The starting design is an 83-residue minibinder of three helices, modelled against a DUF1398 domain-containing protein from Bacteroidota. All structures and binding effects described here are predicted by computer, and none has been measured.

Target sequence: MFTIQHMKAAHAKVKSGADFPAYVKEIKQLGLIHYDFMVKDGRTVYHGVNGYEVSSAPIYPEQAISGKASSAALKQIIAEHQQGKSDFLAFCRLVAEAGVEKWVVNTEAMVCSYYDLSGNSMVAEPIPGNVC

Starting design: QEFFEGFYEALKEFKNGEVDEEVLKKFMKKLQEIFKKLYERLKRRSGKNSEEEWNVFFMFQFFSILFLEEYVEKRRRRRRRRQ

Computed backbone of the complex, before any changes:
């Protein structure tokens, strides 16, 4: 079973976008199926087979998630973040206000999906990290 | 290439020094500026959303999370010493 230390070791090897395919391969070999970023406090929950999961520690103070989800607001927030108009902490606050409980990076499907408090998918975007 | 060297130099300084909320904010803004410049360079070449833009987005998120995890760990170690 993989540990938080295994995930941290894999993260530490990524120095540029060119390293990302190797990172995905390594975490899949460790048994990772998907990981969830929890917007409330910035924990990352790593999910493996047979219901296995381990969680990182929170990385910022708890923040409220809006019960009024807006996919349109989220799409705008993502687009502006991609343009560098917000730092990561601001991005997390903005998506919380738009109703995002978590985003899920699925390494099998290669999709990043944003979910509200009810488990509804708000936005799903492909992860085009393979250079092959 | 130069962008990631700048990130590494900042990360080394962060790991070696005392950190507080102001240092965190300054570093997060620096990272944002680095990725904004990279995004603008890629946009000038293609003019459209592309695989390269999505890769920049993932790199920005990935390094931001990595940095925040280091910050939290350094804060936890300081609190443990004081107890």
């Amino acid at each position: 079973m993989f540990t938080i230390q295994h995930m941290k070791a894999a993260h530490a090897k990524v120095k540029s976008g060119a390293d990302f395919p190797a990172y995905v391969k390594e975490i899949k070999q460790l048994g990772l199926i998907h990981y969830d970023f929890m917007v409330k406090d910035g924990r990352t929950v790593y999910h493996g087979v047979n219901g296995y999961e381990v969680s990182s520690a929170p990385i910022y103070p708890e923040q409220a998630i809006s019960g009024k989800a807006s996919s349109a607001a989220l799409k705008q927030i993502i687009a502006e973040h991609q343009q560098g108009k917000s730092d990561f902490l601001a991005f997390c606050r903005l998506v919380a206000e738009a109703g995002v409980e978590k985003w899920v990076v699925n390494t099998e499907a290669m999709v990043c999906s944003y979910y509200d408090l009810s488990g509804n998918s708000m936005v799903a975007e492909p992860i085009p990290g393979n250079v092959c | 290439q130069e962008f990631f060297e700048g990130f590494y130099e900042a990360l080394k300084e962060f790991k070696n020094g005392e950190v507080d909320e102001e240092v965190l904010k300054k570093f997060m803004k620096k990272l944002q500026e680095i990725f904004k410049k990279l995004y603008e360079r890629l946009k000038r070449r293609s003019g459209k959303n592309s695989e390269e833009e999505w890769n920049v987005f993932f790199m920005f998120q990935f390094f931001s999370i990595l940095f925040l995890e280091e910050y939290v760990e350094k804060r936890r170690r300081r609190r443990r010493r004081r107890q």

The binder's third helix supplies most of the interface. Its Phe57 and Phe60 lie against target His81, Phe58 against target Phe20, and Phe62 against target His11, Val14 and Tyr23. Further along, binder Ile65 and Leu68 meet a nonpolar patch made of target Phe37, Ile59, Phe88 and Leu89. The second helix runs beside target residues 82 to 88, where binder Gln32 hydrogen-bonds to the backbone, and the first touches target Lys15 and Ser16.

Every swap is in the binder. Each mutant is built from and compared with the baseline, meaning the best design so far.

Q: What does Phe57Tyr/Met59Ile do?

A: The mutant is less likely to bind, by the model, and is set aside. Tyr57 keeps target His81 and Gln82 but loses Ile78. Binder position 59 gives up target Val14 and Ser16, keeping Gly17 and adding Phe20. Branched isoleucine may fit less well than flexible methionine, but the pair does not reveal which swap is responsible.

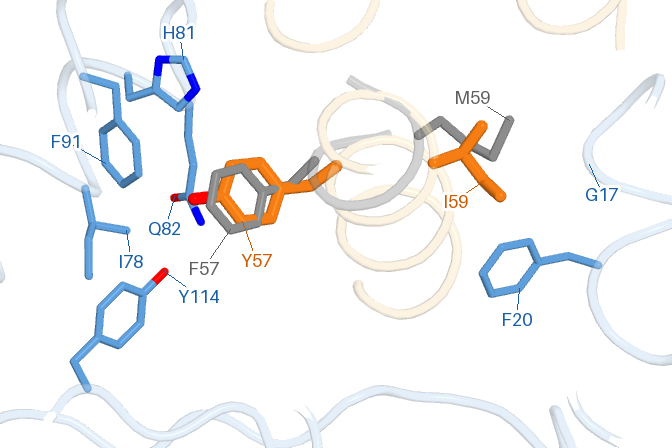
Phe57Tyr/Met59Ile near target Gly17, Phe20, His81 and Gln82, with old side chains gray, new ones orange and target residues blue. Only one of the repeated predictions is pictured each time, with dashes for its possible hydrogen bonds; the text counts only contacts that most of the models share.

Q: How does Phe58Leu/Leu68Lys fare?

A: It is predicted to be severely damaging, and the model cannot place the binder with confidence. In the baseline, Phe58 touches target Phe20, Val105 and Ile127, while Leu68 rests against target Ile59, Phe88 and Leu89. Putting a charged lysine into that oily patch is a plausible cause, though the loss of the ring at 58 could contribute.

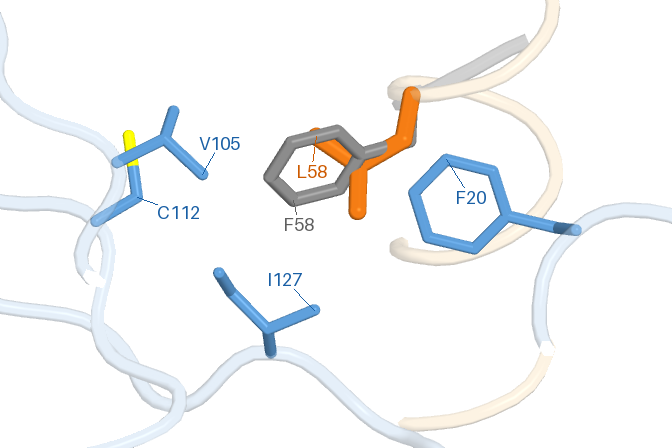
Phe58Leu beside target Phe20, Val105 and Ile127.

Q: What happens with Asn55Gly?

A: The prediction is essentially unchanged, and the baseline stays. Asn55 only grazes target Pro128, and glycine does much the same, also brushing Val131. In this pose the side chain seems to have little interface work to do.

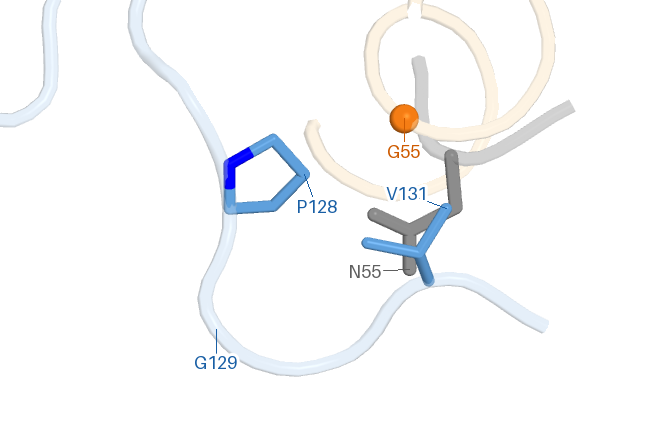
Asn55Gly near target Pro128, Gly129 and Val131.

Q: And Phe4Tyr/Glu69Asp?

A: This pair is predicted to be tolerated, with no gain worth keeping. Tyr4 touches target Lys15 and Ser16 just as phenylalanine does. The acid at binder position 69, long or short, merely skims the target around Ser56 and Ile59. Both swaps largely preserve the existing chemistry.

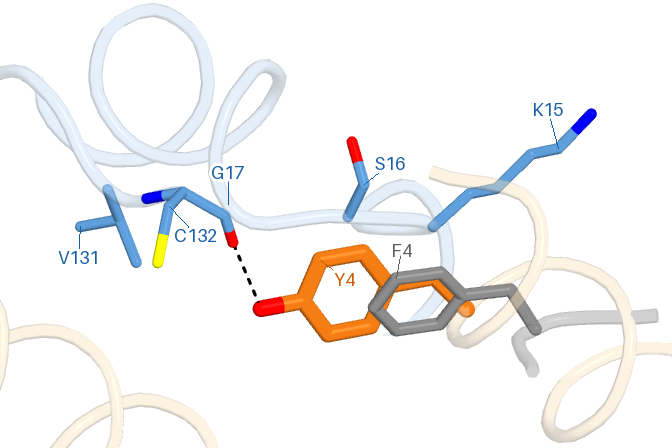
Phe4Tyr beside target Lys15, Ser16 and Gly17.

Q: What is the effect of Phe4Met?

A: By the model, binding is about as likely as before, so the swap is not kept. Met4 holds on to target Lys15 but not Ser16, suggesting that a ring is optional here. The salt bridge from binder Glu73 to target Lys8 also disappears, at no evident net cost.

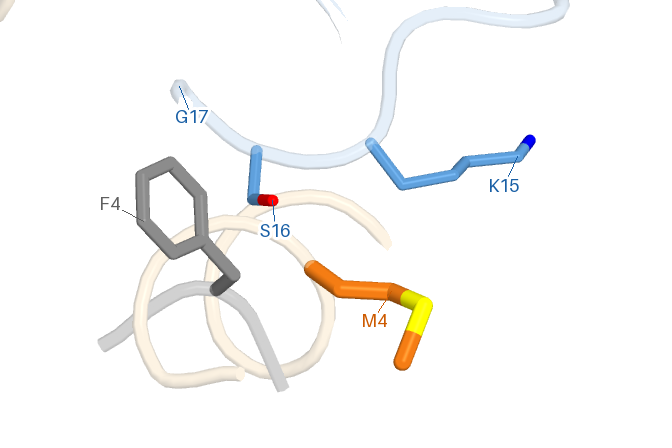
Phe4Met beside target Lys15, Ser16 and Gly17.

Q: How does Glu51Val/Trp54Tyr compare?

A: It is predicted to be neutral, and the baseline stands. Val51 settles against target Pro128, which the glutamate hardly reaches. Tyr54 keeps tryptophan's contact with Pro128 and trades target Glu125 for Pro126 and Ile127. Either aromatic side chain apparently suits this stretch.

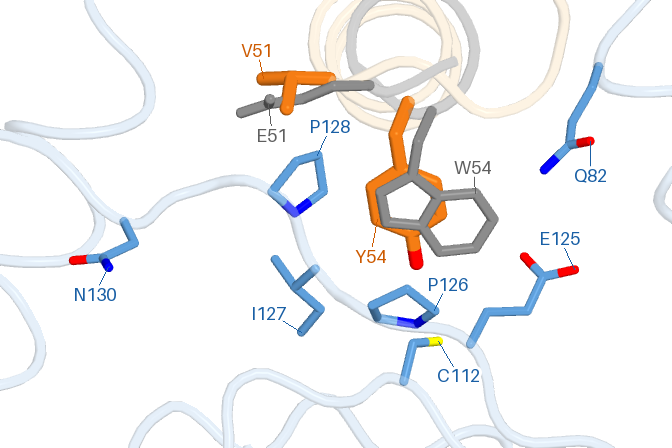
Glu51Val/Trp54Tyr along target Glu125, Pro126, Ile127 and Pro128.

Q: What about Glu51Trp?

A: The model sees no real difference, and the mutant goes no further. Trp51 lies against target Pro128, a natural partner for a ring, but binder Trp54 loses target Glu125 and binder Phe58 loses target Ile127. The added bulk seems to rearrange contacts without net benefit.

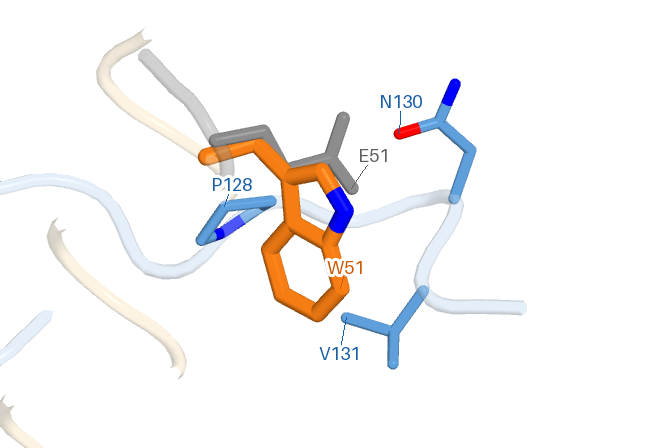
Glu51Trp near target Pro128, Asn130 and Val131.

Q: What comes of Phe4Ile/Lys36Arg?

A: The swaps are predicted to be tolerated but bring no advance, so neither is adopted from this mutant. Ile4, like methionine, retains target Lys15 and drops Ser16. Arg36 keeps the positive charge and leans on target Gly84 as lysine does.

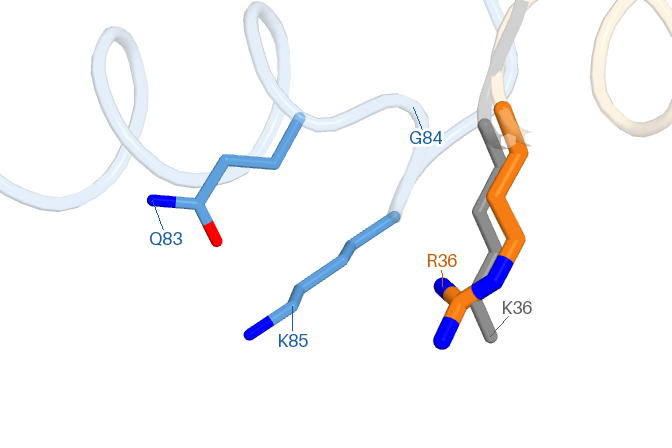
Lys36Arg beside target Gln83, Gly84 and Lys85.

Q: What does Phe35Tyr do?

A: This mutant is far more likely to bind, by the model, and becomes the baseline. Binder Phe35 has no lasting contact with the target, whereas Tyr35 hydrogen-bonds to the backbone of target Gln82 and touches Gln82 and Gly84. The only chemical addition is a hydroxyl, which probably anchors the second helix to this exposed backbone.

The pose shifts too. Binder Lys29 gains a salt bridge to target Asp87 and binder Met28 reaches target Leu89, while binder Phe58 leaves target Val105 and Ile127. Some of the benefit may come from this reseating.

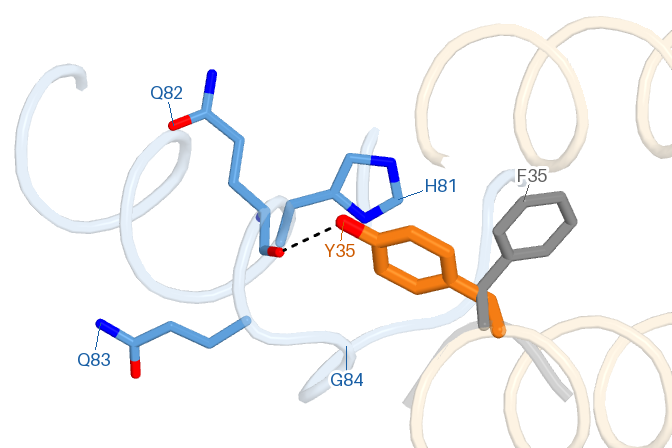
Phe35Tyr beside target His81, Gln82, Gln83 and Gly84.

Q: With Tyr35 in place, how does Leu24Met/Phe58Met fare?

A: It is predicted to make little difference and is not retained. Met24 makes proper contact with target Leu89, which leucine only brushes. Met58 keeps target Phe20 but loses Tyr23, while binder Phe62 picks up both. A flexible nonpolar chain seems able to stand in for the ring at 58.

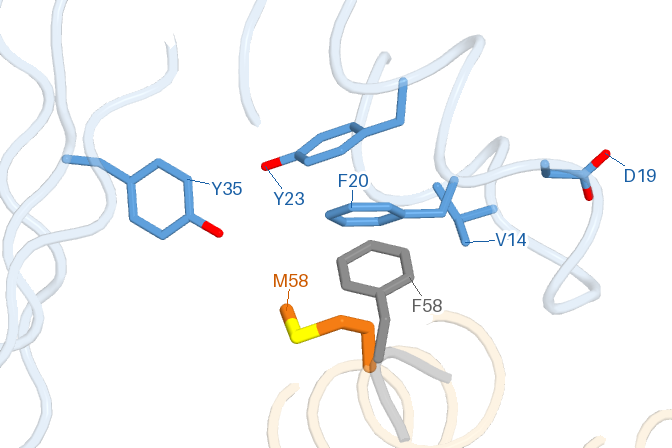
Phe58Met near target Val14, Phe20 and Tyr23.

Q: What happens with Met28Gln?

A: The swap is predicted to be highly damaging, and methionine stays. Met28 spans target Asp87, Phe88 and Leu89, but Gln28 reaches only Leu89. The pose moves, and the salt bridge between binder Lys29 and target Asp87 breaks. The side chains are similar in length, so the likely problem is a polar amide on a nonpolar surface.

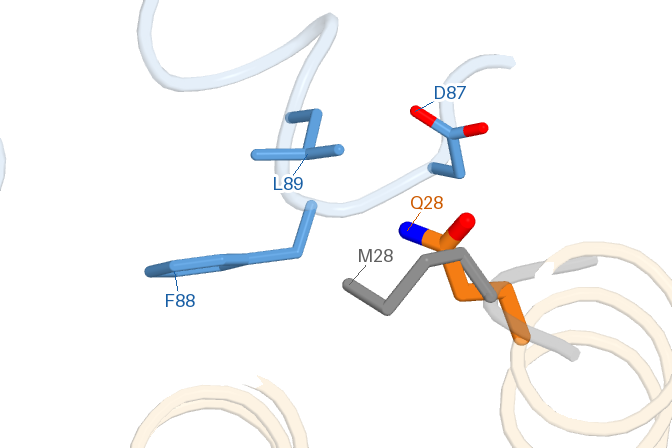
Met28Gln beside target Asp87, Phe88 and Leu89.

Q: And Leu68Ile?

A: Binding becomes less likely, by the model, so leucine remains. Both side chains touch target Ile59, Phe88 and Leu89, and the contacts alone do not explain the drop. Isoleucine branches nearer the backbone, which may suit the patch or the helix less well.

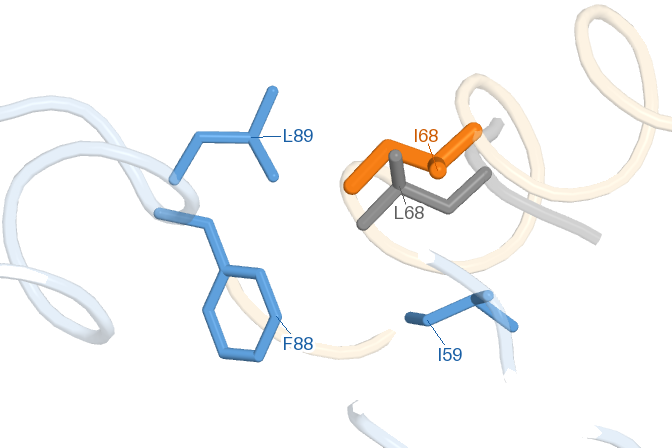
Leu68Ile among target Ile59, Phe88 and Leu89.

Q: How does Ile65Asp turn out?

A: It is predicted to do great harm, leaving no reliable pose, and is discarded. Binder Ile65 nestles among target Phe37, Ile59 and Phe88. Aspartate there would probably have to shed water and bury its charge with nothing to compensate.

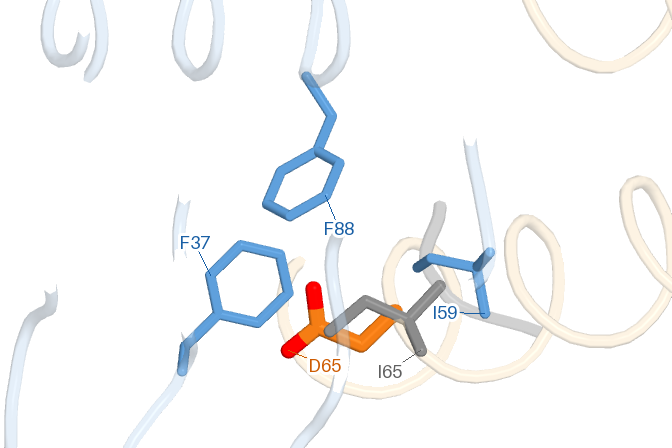
Ile65Asp, laid onto the baseline's pose, among target Phe37, Ile59 and Phe88.

Q: What is the effect of Ala10Leu/Lys36Arg?

A: The pair is predicted to be advantageous, and both swaps join Tyr35 in the baseline. Where Lys36 simply touches target Gly84, Arg36 hydrogen-bonds to its backbone. Binder position 10 has no steady target contact before or after, so any effect of leucine is presumably within the binder. Elsewhere, binder Asn55 gains a hydrogen bond to target Asp19.

Arginine's bond is an appealing explanation, but neither swap is tested alone, and Lys36Arg brought no gain alongside Phe4Ile before Tyr35 was present.

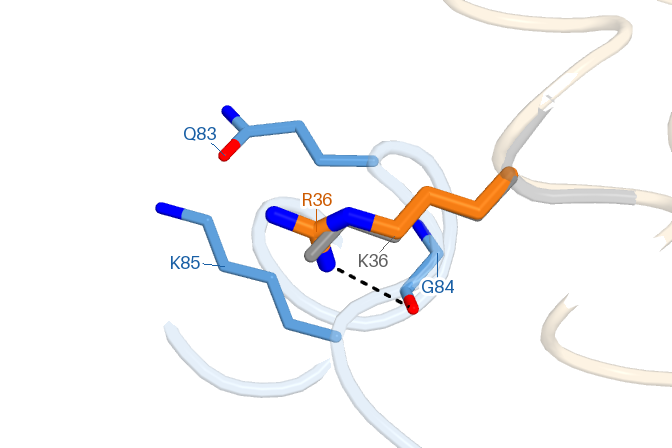
Lys36Arg beside target Gln83, Gly84 and Lys85.

Q: On this baseline, what does Asn55Gly/Lys74Met do?

A: The model rates it less likely to bind, and it is dropped. Asn55 now hydrogen-bonds to target Asp19 and the backbone of Phe20, and touches Pro21. Glycine loses those bonds and only skims target Gly17 and Phe20. That could explain why a swap tolerated in the starting pose now accompanies a loss. Binder position 74 stays clear of the target, though an indirect effect cannot be excluded.

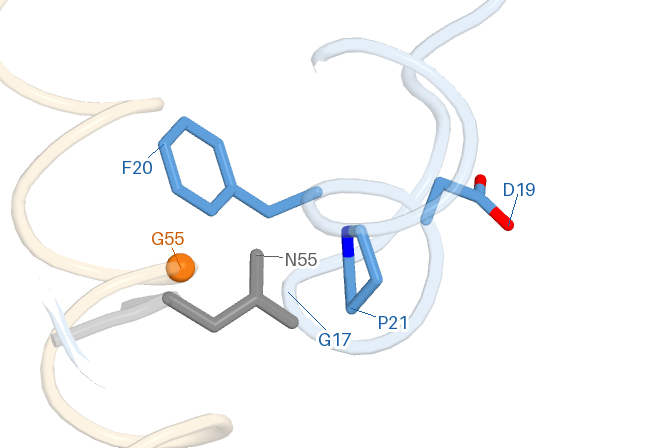
Asn55Gly near target Gly17, Asp19, Phe20 and Pro21.

Q: What about Met28Gln/Glu51Val?

A: A large loss is predicted, and the baseline holds. Gln28 hydrogen-bonds to target Asp87 and keeps Leu89, but again loses Phe88. Val51 gives up glutamate's contacts with target Pro128 and Gly129. The pose shifts, breaking the bonds from binder Lys29 and Gln32 to target Asp87. Given its earlier result alone, Met28Gln is the likelier cause, and its new hydrogen bond does not rescue the mutant.

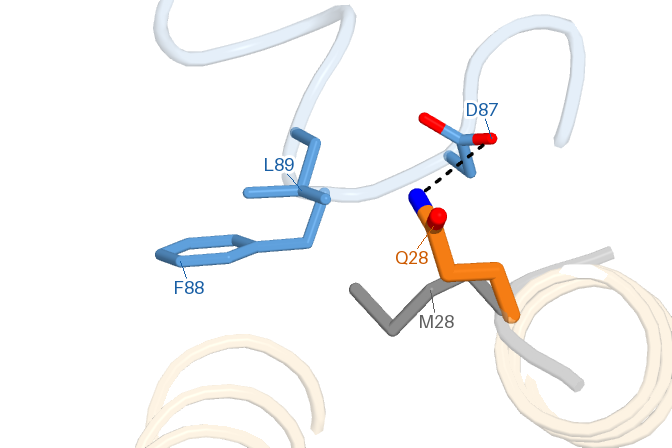
Met28Gln beside target Asp87, Phe88 and Leu89.

Q: How does Leu68Ala compare?

A: It is predicted to be damaging and is not carried forward. Alanine still touches target Ile59 but falls short of Phe88 and Leu89, and binder Met28 also loses target Phe88. Together with the isoleucine result, this suggests that both reach and shape matter at 68.

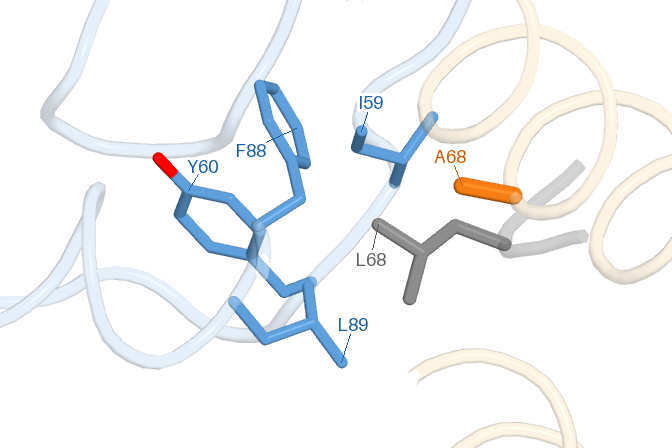
Leu68Ala near target Ile59, Phe88 and Leu89.

Q: What comes of Ser50Ile/Phe58Tyr?

A: The mutant is about as likely to bind as the baseline, by the model, and does not replace it. Ile50 touches target Pro128 as serine does. Tyr58 keeps target Phe20 and adds Ile127, again suggesting that this position accepts several large side chains.

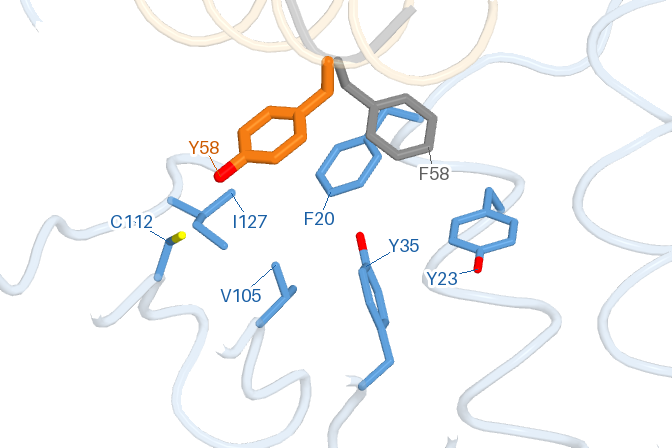
Phe58Tyr near target Phe20, Tyr23 and Ile127.

Q: What does Phe57Tyr do by itself?

A: It is predicted to be tolerated, without improvement, so phenylalanine stays. Either ring lies against target His81 and Gln82, and the hydroxyl gains no hydrogen bond. This points toward Met59Ile as the source of the earlier pair's loss, although the baseline has changed since then.

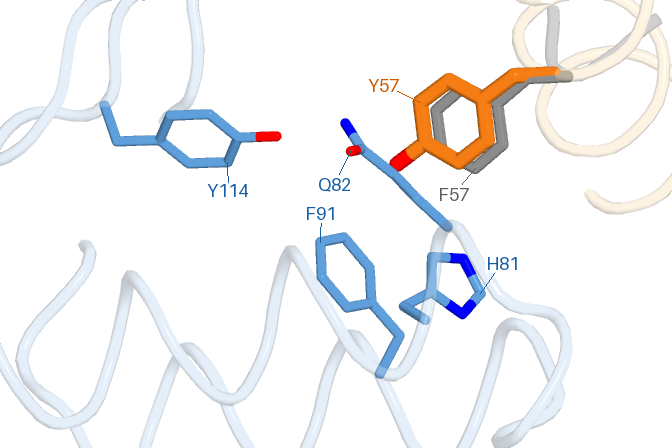
Phe57Tyr near target His81, Gln82, Phe91 and Tyr114.

Q: Which design comes out best?

A: The one carrying Ala10Leu/Phe35Tyr/Lys36Arg. By the model it is far more likely to bind than the starting design, and its interface is predicted with confidence.

Final design: QEFFEGFYELLKEFKNGEVDEEVLKKFMKKLQEIYRKLYERLKRRSGKNSEEEWNVFFMFQFFSILFLEEYVEKRRRRRRRRQ

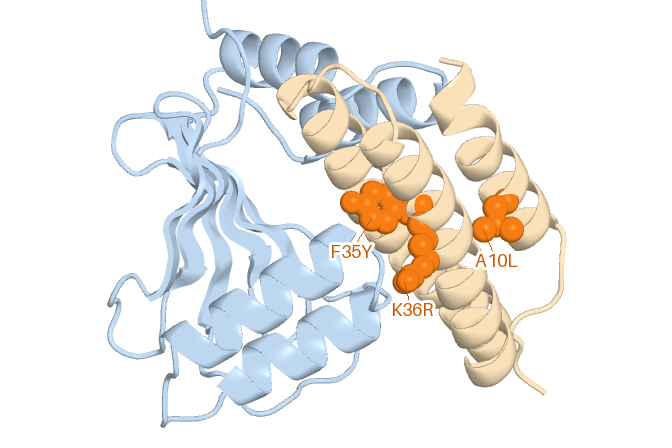
The whole final complex, with the target pale blue, the binder pale orange and side chains that differ from the start as orange spheres.

Q: What does this target want from a binder?

A: The predictions favor nonpolar cover for target Phe37, Ile59, Phe88 and Leu89, supplied by binder Met28, Ile65 and Leu68. They disfavor an amide at 28, an acid at 65, and a shorter or differently branched chain at 68. Lysine at 68 is also suspect, though tried only in a pair.

Beside that patch, they favor hydrogen bonds to the backbone of target Gln82, Gly84 and Asp87. Binder Tyr35 gives the clearest predicted gain, with Gln32 and Arg36 adding bonds and Lys29 pairing with the charge of target Asp87. Arg36 shares its credit with Leu10.

On the third helix, the predictions support a ring at binder position 57 against target His81 and a large, mostly nonpolar side chain at 58 against target Phe20. More tentatively, they favor keeping binder Met59, and Asn55 once it can reach target Asp19. Binder positions 4, 50 and 54 appear more forgiving, as does 51 in the starting pose, and extra hydrophobic bulk at 50 or 51 brings no predicted gain.